The target is an HTH cro/C1-type domain-containing protein from Alphaproteobacteria.

Target sequence: MENIRPLKTEDDYDWAIAEITKYFENEPEVGSPDGDRFDVLADLIEAYEARHYPIETLDPVTAIRAHMEMAGLKQLALAEIIGSASRASEILNRKRLLTMDMAHRIHKNWRIPAEVLIQPYHLAGDGEAKKAGVAARGR

Starting binder sequence: SLSREALKFIARVLSRRFIKIIEGIEDEEERKKYARRMLVRLRQFKREAGDDEELQRIVKDLQEYVLRVLSNQ

Predicted complex (target, then binder):
Amino acid sequence: MENIRPLKTEDDYDWAIAEITKYFENEPEVGSPDGDRFDVLADLIEAYEARHYPIETLDPVTAIRAHMEMAGLKQLALAEIIGSASRASEILNRKRLLTMDMAHRIHKNWRIPAEVLIQPYHLAGDGEAKKAGVAARGR
Amino acid sequence: SLSREALKFIARVLSRRFIKIIEGIEDEEERKKYARRMLVRLRQFKREAGDDEELQRIVKDLQEYVLRVLSNQ
């Protein structure tokens, strides 16, 4: 069993992942020497991943599409809530930003938490950072 | 400081997305590599779930799924 060391390279990371996988397969007792080693190793891996493999937040369009899939809802259902089939299509294809009014309607009808719907996100193909949901354009 | 309802929604959505992504990866080595990354992330989420029984069950079920993927050869 090798001593824990800082994770500086991808090879260090690969070693750490292989090492910690053994603990997930046979989880040590909390507070034991192996449990302390498990905890320290997990912390090192988390820090490395935060720098090299950041986790993307769940953006509003992804959340809406996921809800529709889970509930068996089609684009028409969103169109009825928004009041426009073209706008519903544009929202789902990231061609139009979600307004606060749209977010409120979706929250009210589908009970998707408002905190999720107001997260900023970018339109498809623009590459520019456009605030969504929170920074309404006055429409 | 997300509300409990937001955390539960996010957990349900992320759980389904991770399973769908893993099942869509045809290369066995890539699939296992992706699944291994989820183990550490799930441990972190388990801490955030606290005493909430629904959140703990979601994390436990997903963790068990990931371990089955890693052992399935």

All structures and outcomes here were computed, and none has been checked by experiment.

The first design, V40E/R47H, was predicted to be very harmful. In the starting binder, V40 on helix 2 lay against the target's I20, I45 and E46, while R47 only grazed target D39 and E46. The edited binder could not be placed reliably on the target. A plausible cause is that glutamate brought a negative charge into a partly hydrophobic site beside an acidic residue, although the histidine may have contributed.

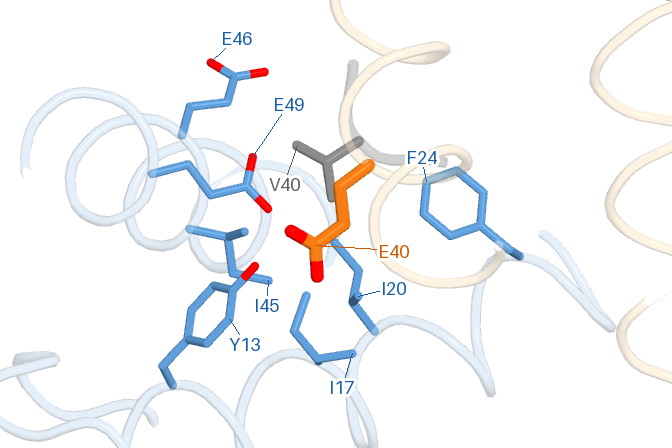
V40E, overlaid on the earlier design's pose near target I20, I45 and E46, with the old side chain gray, the new one orange and target residues blue. These views use one predicted model apiece and draw its polar contacts as dashes; the text counts only contacts that most of the models share.

R17L/L67I, also made from the starting binder, was predicted to be harmful. On helix 1, R17 had rested against target T62, which the shorter leucine hardly reached. On helix 3, isoleucine at 67 remained as marginal to target F24 as leucine had been. Binder R43 gained a salt bridge to target E27, but helix 2 lost packing against target A42 and E46.

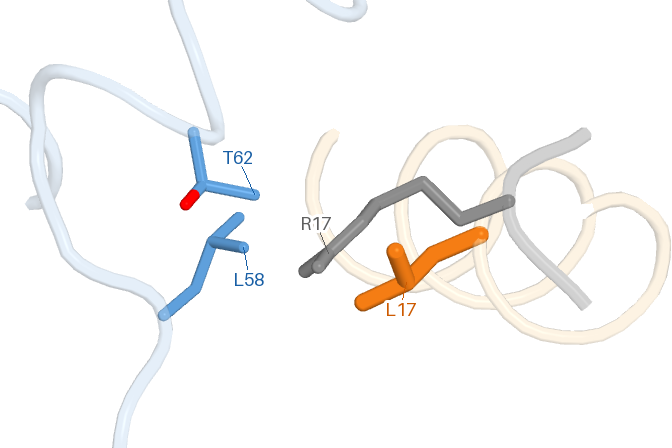
R17L beside target L58 and T62.

Q44K/Q63K was predicted to be helpful and became the running best. The binder's glutamines had only brushed the target, Q44 at E46 and Q63 at F24. Now K44 on helix 2 formed a salt bridge with target E46, while K63 on helix 3 lay against target F24 and paired with E27. Lysine probably suited this acidic surface because its hydrocarbon stem can cover a ring while its charged tip reaches a carboxylate.

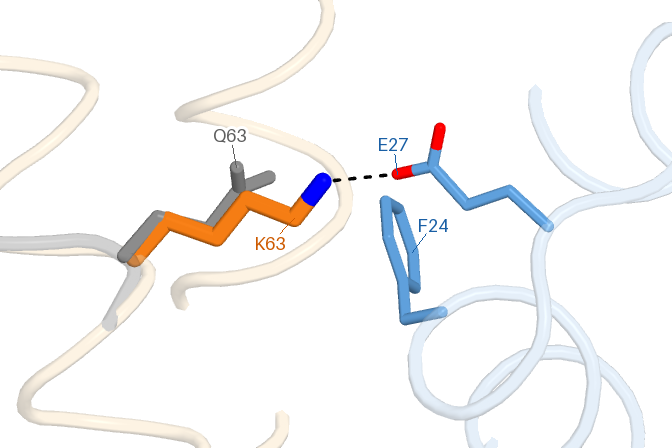
Q63K with target F24 and E27.

On that new background, the prediction for R17Y/L67F was harmful. Tyrosine at 17 gave up arginine's contact with target T62 and found no lasting replacement. Binder L67 by now sat against target F24 and E25, and phenylalanine merely kept those partners, while binder L39 lost touch with target T21. Like leucine before it, tyrosine seemed a poor substitute for a long, flexible arginine.

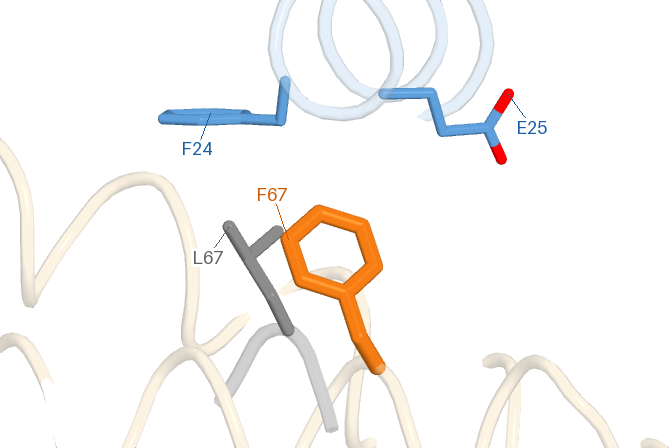
L67F next to target F24 and E25.

L2V/R37D was predicted to be strongly harmful. Binder L2, in the N-terminal loop, had been peripheral to target E115, whereas R37 on helix 2 had both leaned on target Y53 and hydrogen-bonded to it. No dependable complex emerged for the variant. The charge reversal is the likelier culprit, since aspartate is short and would face an acidic neighborhood, but the edits were not tested separately.

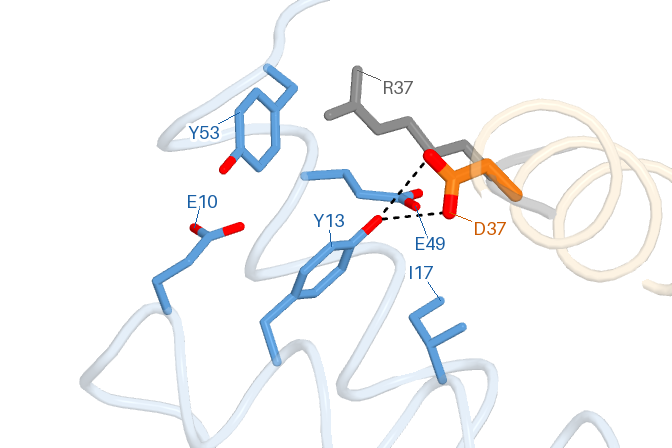
R37D among target E10, Y13, I17, E49 and Y53.

R37K/K44Y came out as harmful in the prediction. Lysine kept the charge at binder position 37 but lost Y53, only skimming target Y13 and E49. Tyrosine at 44 gave up the salt bridge to target E46 and made no stable contact. A new pairing between binder K46 and target E27 did not compensate. Charge alone may not be enough at 37, where arginine's flat guanidinium group can lie against an aromatic ring.

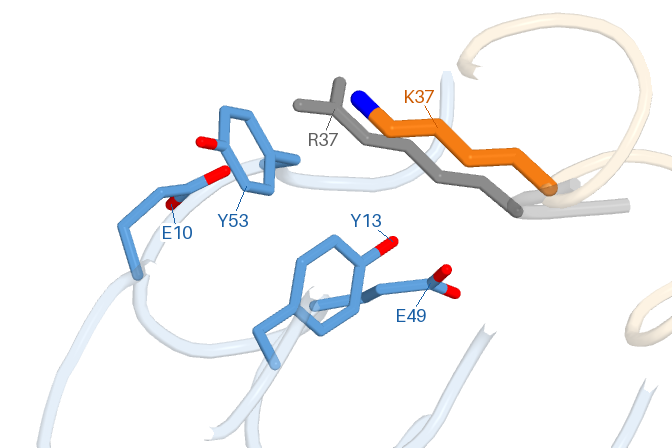
R37K with target E10, Y13, E49 and Y53.

The next design, R16F/S71R, was predicted to be helpful, and it replaced the running best. On helix 1, R16 had contacted target M70. Phenylalanine covered both M70 and E69, and binder K20 also settled against target E69. Position 71 on helix 3 had no persistent target contact as either serine or arginine. The contacts therefore point to the ring, a natural partner for methionine, though an indirect effect of R71 cannot be excluded.

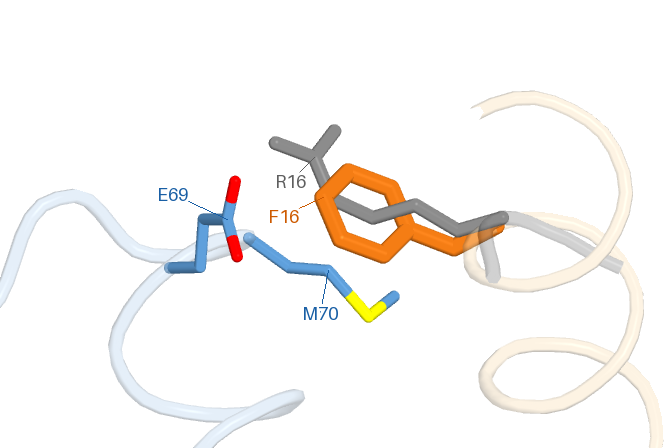
R16F against target E69 and M70.

R36E/R43Y, both on helix 2, was predicted to be helpful and was carried forward as the running best. Position 36 touched target I17 before and after. Binder R43 had lain against target F24, F38 and A42 with a salt bridge to D39. Tyrosine kept all of those neighbors, now packing against D39 and hydrogen-bonding to it, so a ring with a polar tip appeared to suit this aromatic patch with an acidic rim. Binder V40 and K44 also reached target A42, and K44 added a salt bridge to target D43. These gains came even as binder R37 lost its links to target E10 and Y13 and its hydrogen bond to Y53.

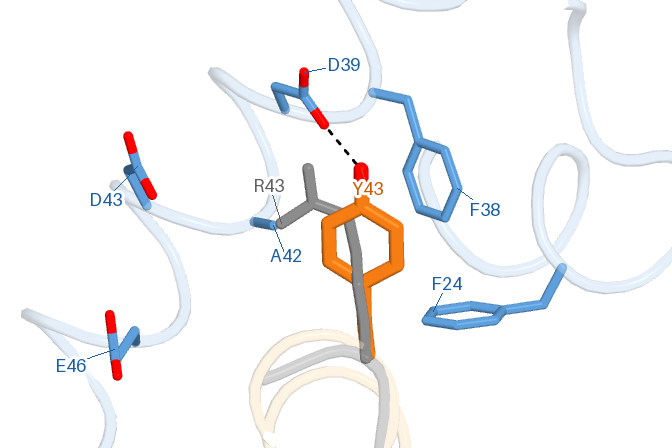
R43Y among target F24, F38, D39, A42, D43 and E46.

R37K/V40F was predicted to be harmful. Binder K37 left target Y53 for Y13, I17 and a salt bridge with D14. Phenylalanine at 40 kept valine's partners, target A42, I45 and E46, and spread to I17, I20 and E49. Although binder K44 and R47 found new salt bridges, binder E36 lost target I17, R41 lost target I55, and Y43 lost its hydrogen bond. The bulkier residue may have won its contacts by displacing helix 2.

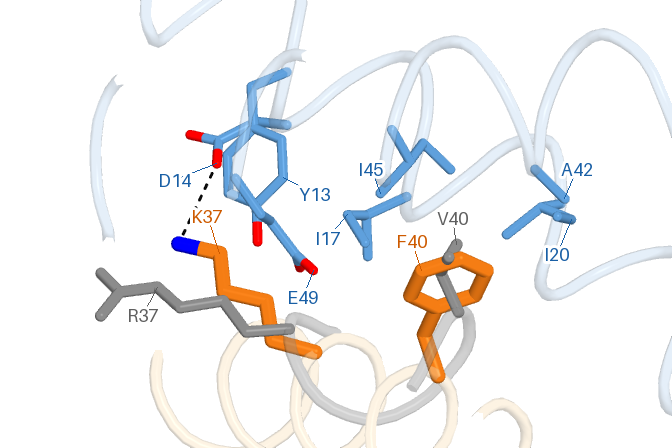
V40F and R37K with target Y13, D14, I17, I20, A42, I45 and E49.

For S3D/R41G, the predicted effect was harmful. In the binder's N-terminal loop, S3 had hydrogen-bonded to target E115, including through the backbone. Aspartate lost that attachment, plausibly through repulsion between the carboxylates. Glycine at 41 removed the side chain that had rested on target I55, and it also tends to destabilize a helix. Elsewhere, binder E36 moved close to the like-charged target D14.

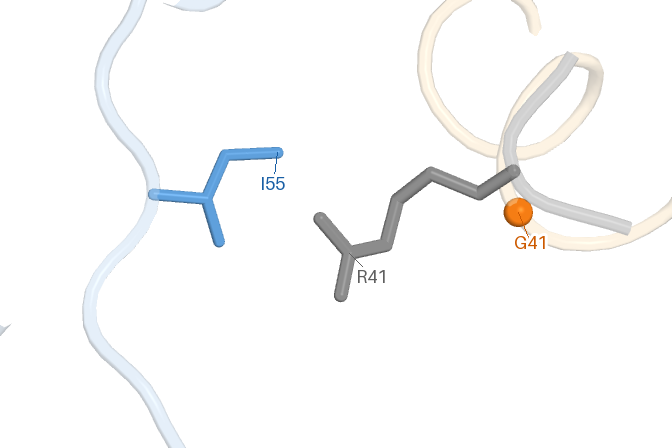
R41G near target I55.

F16Y/K44R was predicted to be harmless, with no clear gain, so the running best stayed. Tyrosine at 16 preserved the contacts with target E69 and M70 and added a hydrogen bond to E69. Arginine at 44 kept the salt bridges to target D43 and E46 but not lysine's close packing. These positions seemed to tolerate edits that preserved a ring at 16 and a positive charge at 44, though opposing effects could have cancelled.

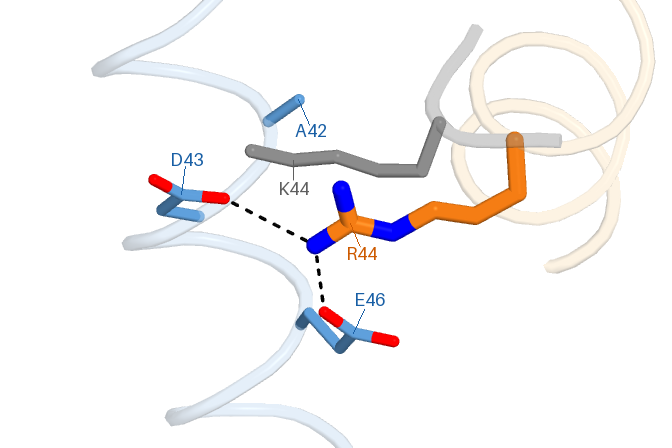
K44R with target A42, D43 and E46.

L39F/L67F was predicted to be harmful. Neither phenylalanine found a new partner: binder position 39 still met target F24, and 67 still met target F24 and E25. Meanwhile, binder V40 lost target E46 and K44 lost target A42. Extra bulk around F24 may have nudged helix 2 out of its fit.

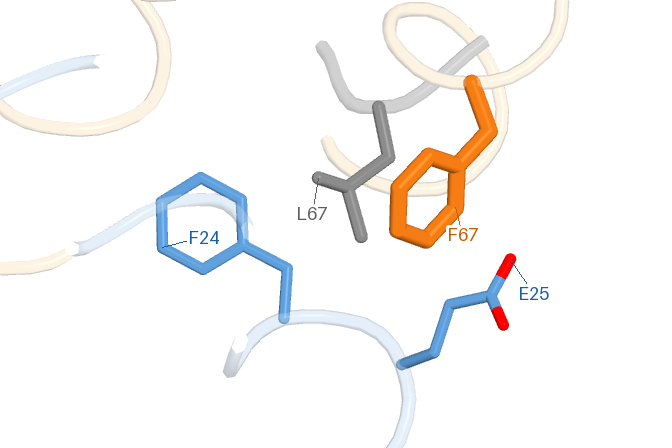
L67F alongside target F24 and E25.

The prediction for K32E/V40F was severely harmful. Position 32 on helix 2 had no sustained contact with the target in either form. Binder F40 added target I17, I20 and F24 to valine's contacts, and binder R37 gained salt bridges to target E10 and D14. However, binder A6, R17 and E36 lost target P113, T62 and I17, respectively. The contacts do not explain the size of the drop, but added negative charge may be unwelcome near so acidic a target.

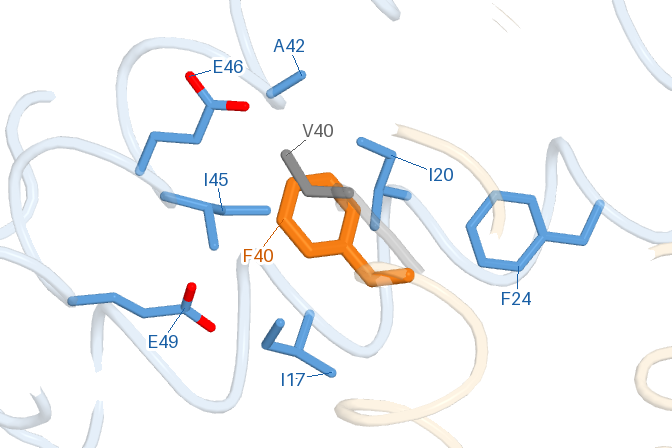
V40F surrounded by target I17, I20, F24, A42, I45, E46 and E49.

A6L/R37A was predicted to be highly harmful. Leucine at 6 on helix 1 touched the same target residues as alanine, P113 and E115, but binder S3 lost its hydrogen bonds to E115 and binder I10 lost target L58. Alanine at 37 no longer reached target Y53. The design thus lost contacts in two separate regions, perhaps from too much bulk in one and too little in the other.

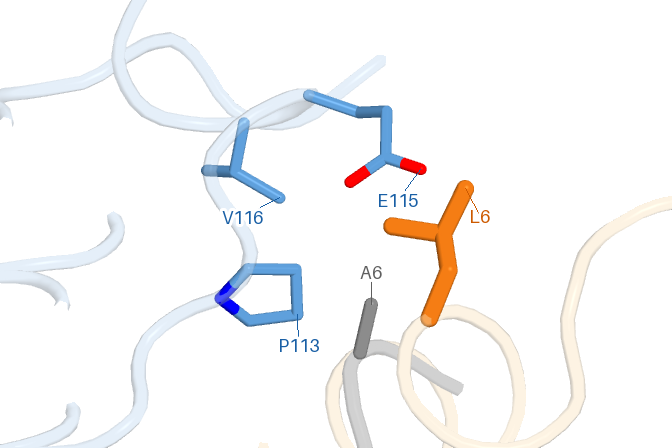
A6L near target P113, E115 and V116.

V40F/R47K was predicted to be harmful. Binder F40 again extended to target I17 and I20, along with F24 and E49, while letting go of E46. Binder R47 had by this stage formed a salt bridge with target D39, which the shorter lysine did not hold. Binder R37 swung from target Y53 toward E10, Y13 and D14, and binder E36 again lost target I17.

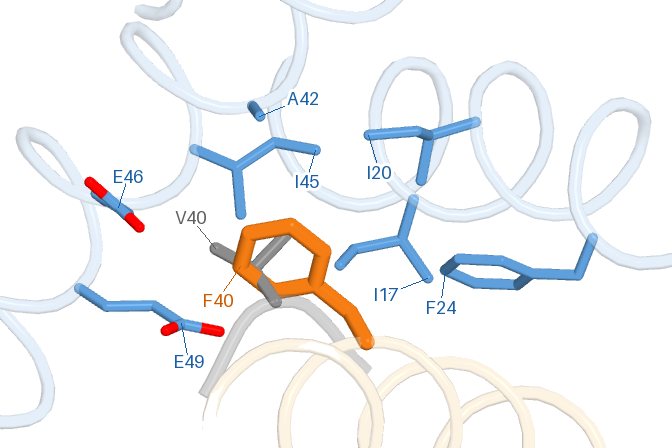
V40F amid target I17, I20, F24, A42, I45, E46 and E49.

With L2R/V40F, the predicted effect was harmful. Arginine at 2, like leucine, made only glancing contact with target E115. Binder F40 reached beyond valine's partners to target I17, I20 and E49, as binder E36 shifted from target I17 to T21 and R37 left target Y53. Because the loop edit changed so little locally, suspicion fell mainly on the phenylalanine.

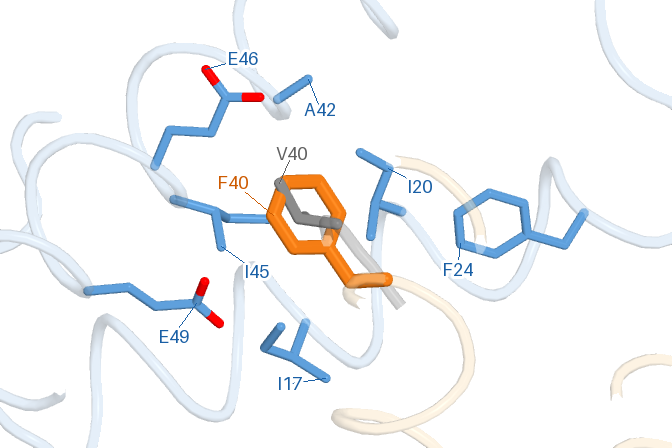
V40F and nearby target residues, including I17, I20, I45 and E49.

A6Y/F16M was predicted to be harmful. Tyrosine at 6 added target V116 to alanine's contacts, but binder I10 lost V116 and S3 again lost its hydrogen bonds to target E115. Methionine at 16 kept target E69 and M70 and added A66, so its contacts showed no obvious defect. The repeated loss at S3 suggested that a large residue at 6 pries the binder's N terminus away.

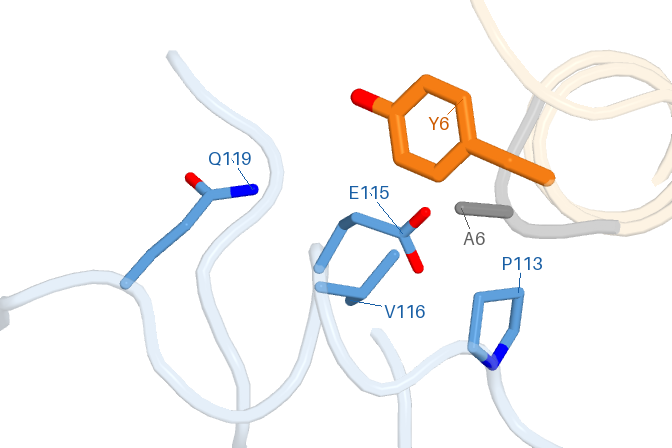
A6Y beside target P113, E115, V116 and Q119.

R12Q/V40F was predicted to be harmful. Position 12 on helix 1 only grazed target M70 with either side chain. Binder F40 once more added target I17, I20 and E49, while binder A6, R17 and E36 lost target P113, T62 and I17. V40F was never tested alone, but every design containing it fared worse and separated E36 from I17, suggesting that its wider footprint came at its neighbors' expense.

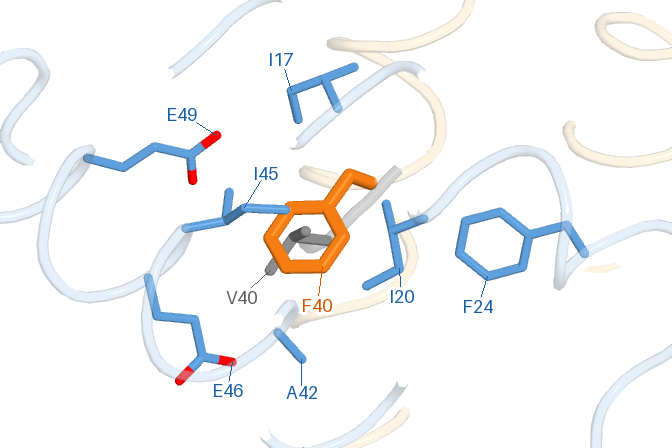
V40F with the target residues around it, including I17, I20, A42 and E46.

The best design overall was the one reached with R36E/R43Y, which also carried Q44K/Q63K and R16F/S71R. It was predicted to be far better than the starting binder, with a confidently modelled interface.

Final binder sequence: SLSREALKFIARVLSFRFIKIIEGIEDEEERKKYAERMLVRLYKFKREAGDDEELQRIVKDLKEYVLRVLRNQ

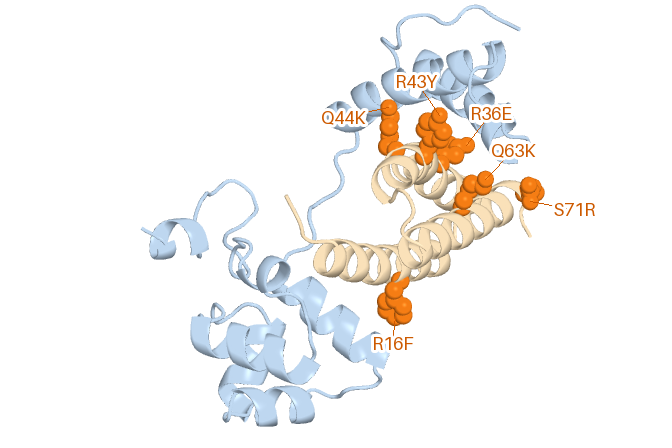
The final complex, with the target pale blue, the binder pale orange and side chains that differ from the start shown as orange spheres.

Against this target, the predictions favor a binder whose helix 2 combines snug packing with well-placed positive charges. That means a compact valine at 40 against target A42, I45 and E46, and tyrosine at 43 between the target's F24, F38 and D39. Lysine or arginine suits 44, facing target D43 and E46, while arginine is preferred at 37, 41 and 47 for target Y53, I55 and D39. Binder K33 pairs with target E10 and D14, and K63 with target E27. Leucines at 39 and 67 complete the cover of target F24.

Along helix 1 and the loop before it, the predictions favor serine at 3 for target E115, a small alanine at 6, an aromatic ring at 16 over target E69 and M70, and arginine at 17 beside target T62. Binder F9, I10 and V13 supply hydrophobic packing and K20 pairs with target E69, though these were never varied. The predictions disfavor acidic residues at 3, 37 and 40, although glutamate was accommodated at 36. They also disfavor replacing the contacting arginines at 17, 37, 41 and 47, and adding bulk at 6, 39, 40 or 67, where larger side chains came with lost contacts elsewhere.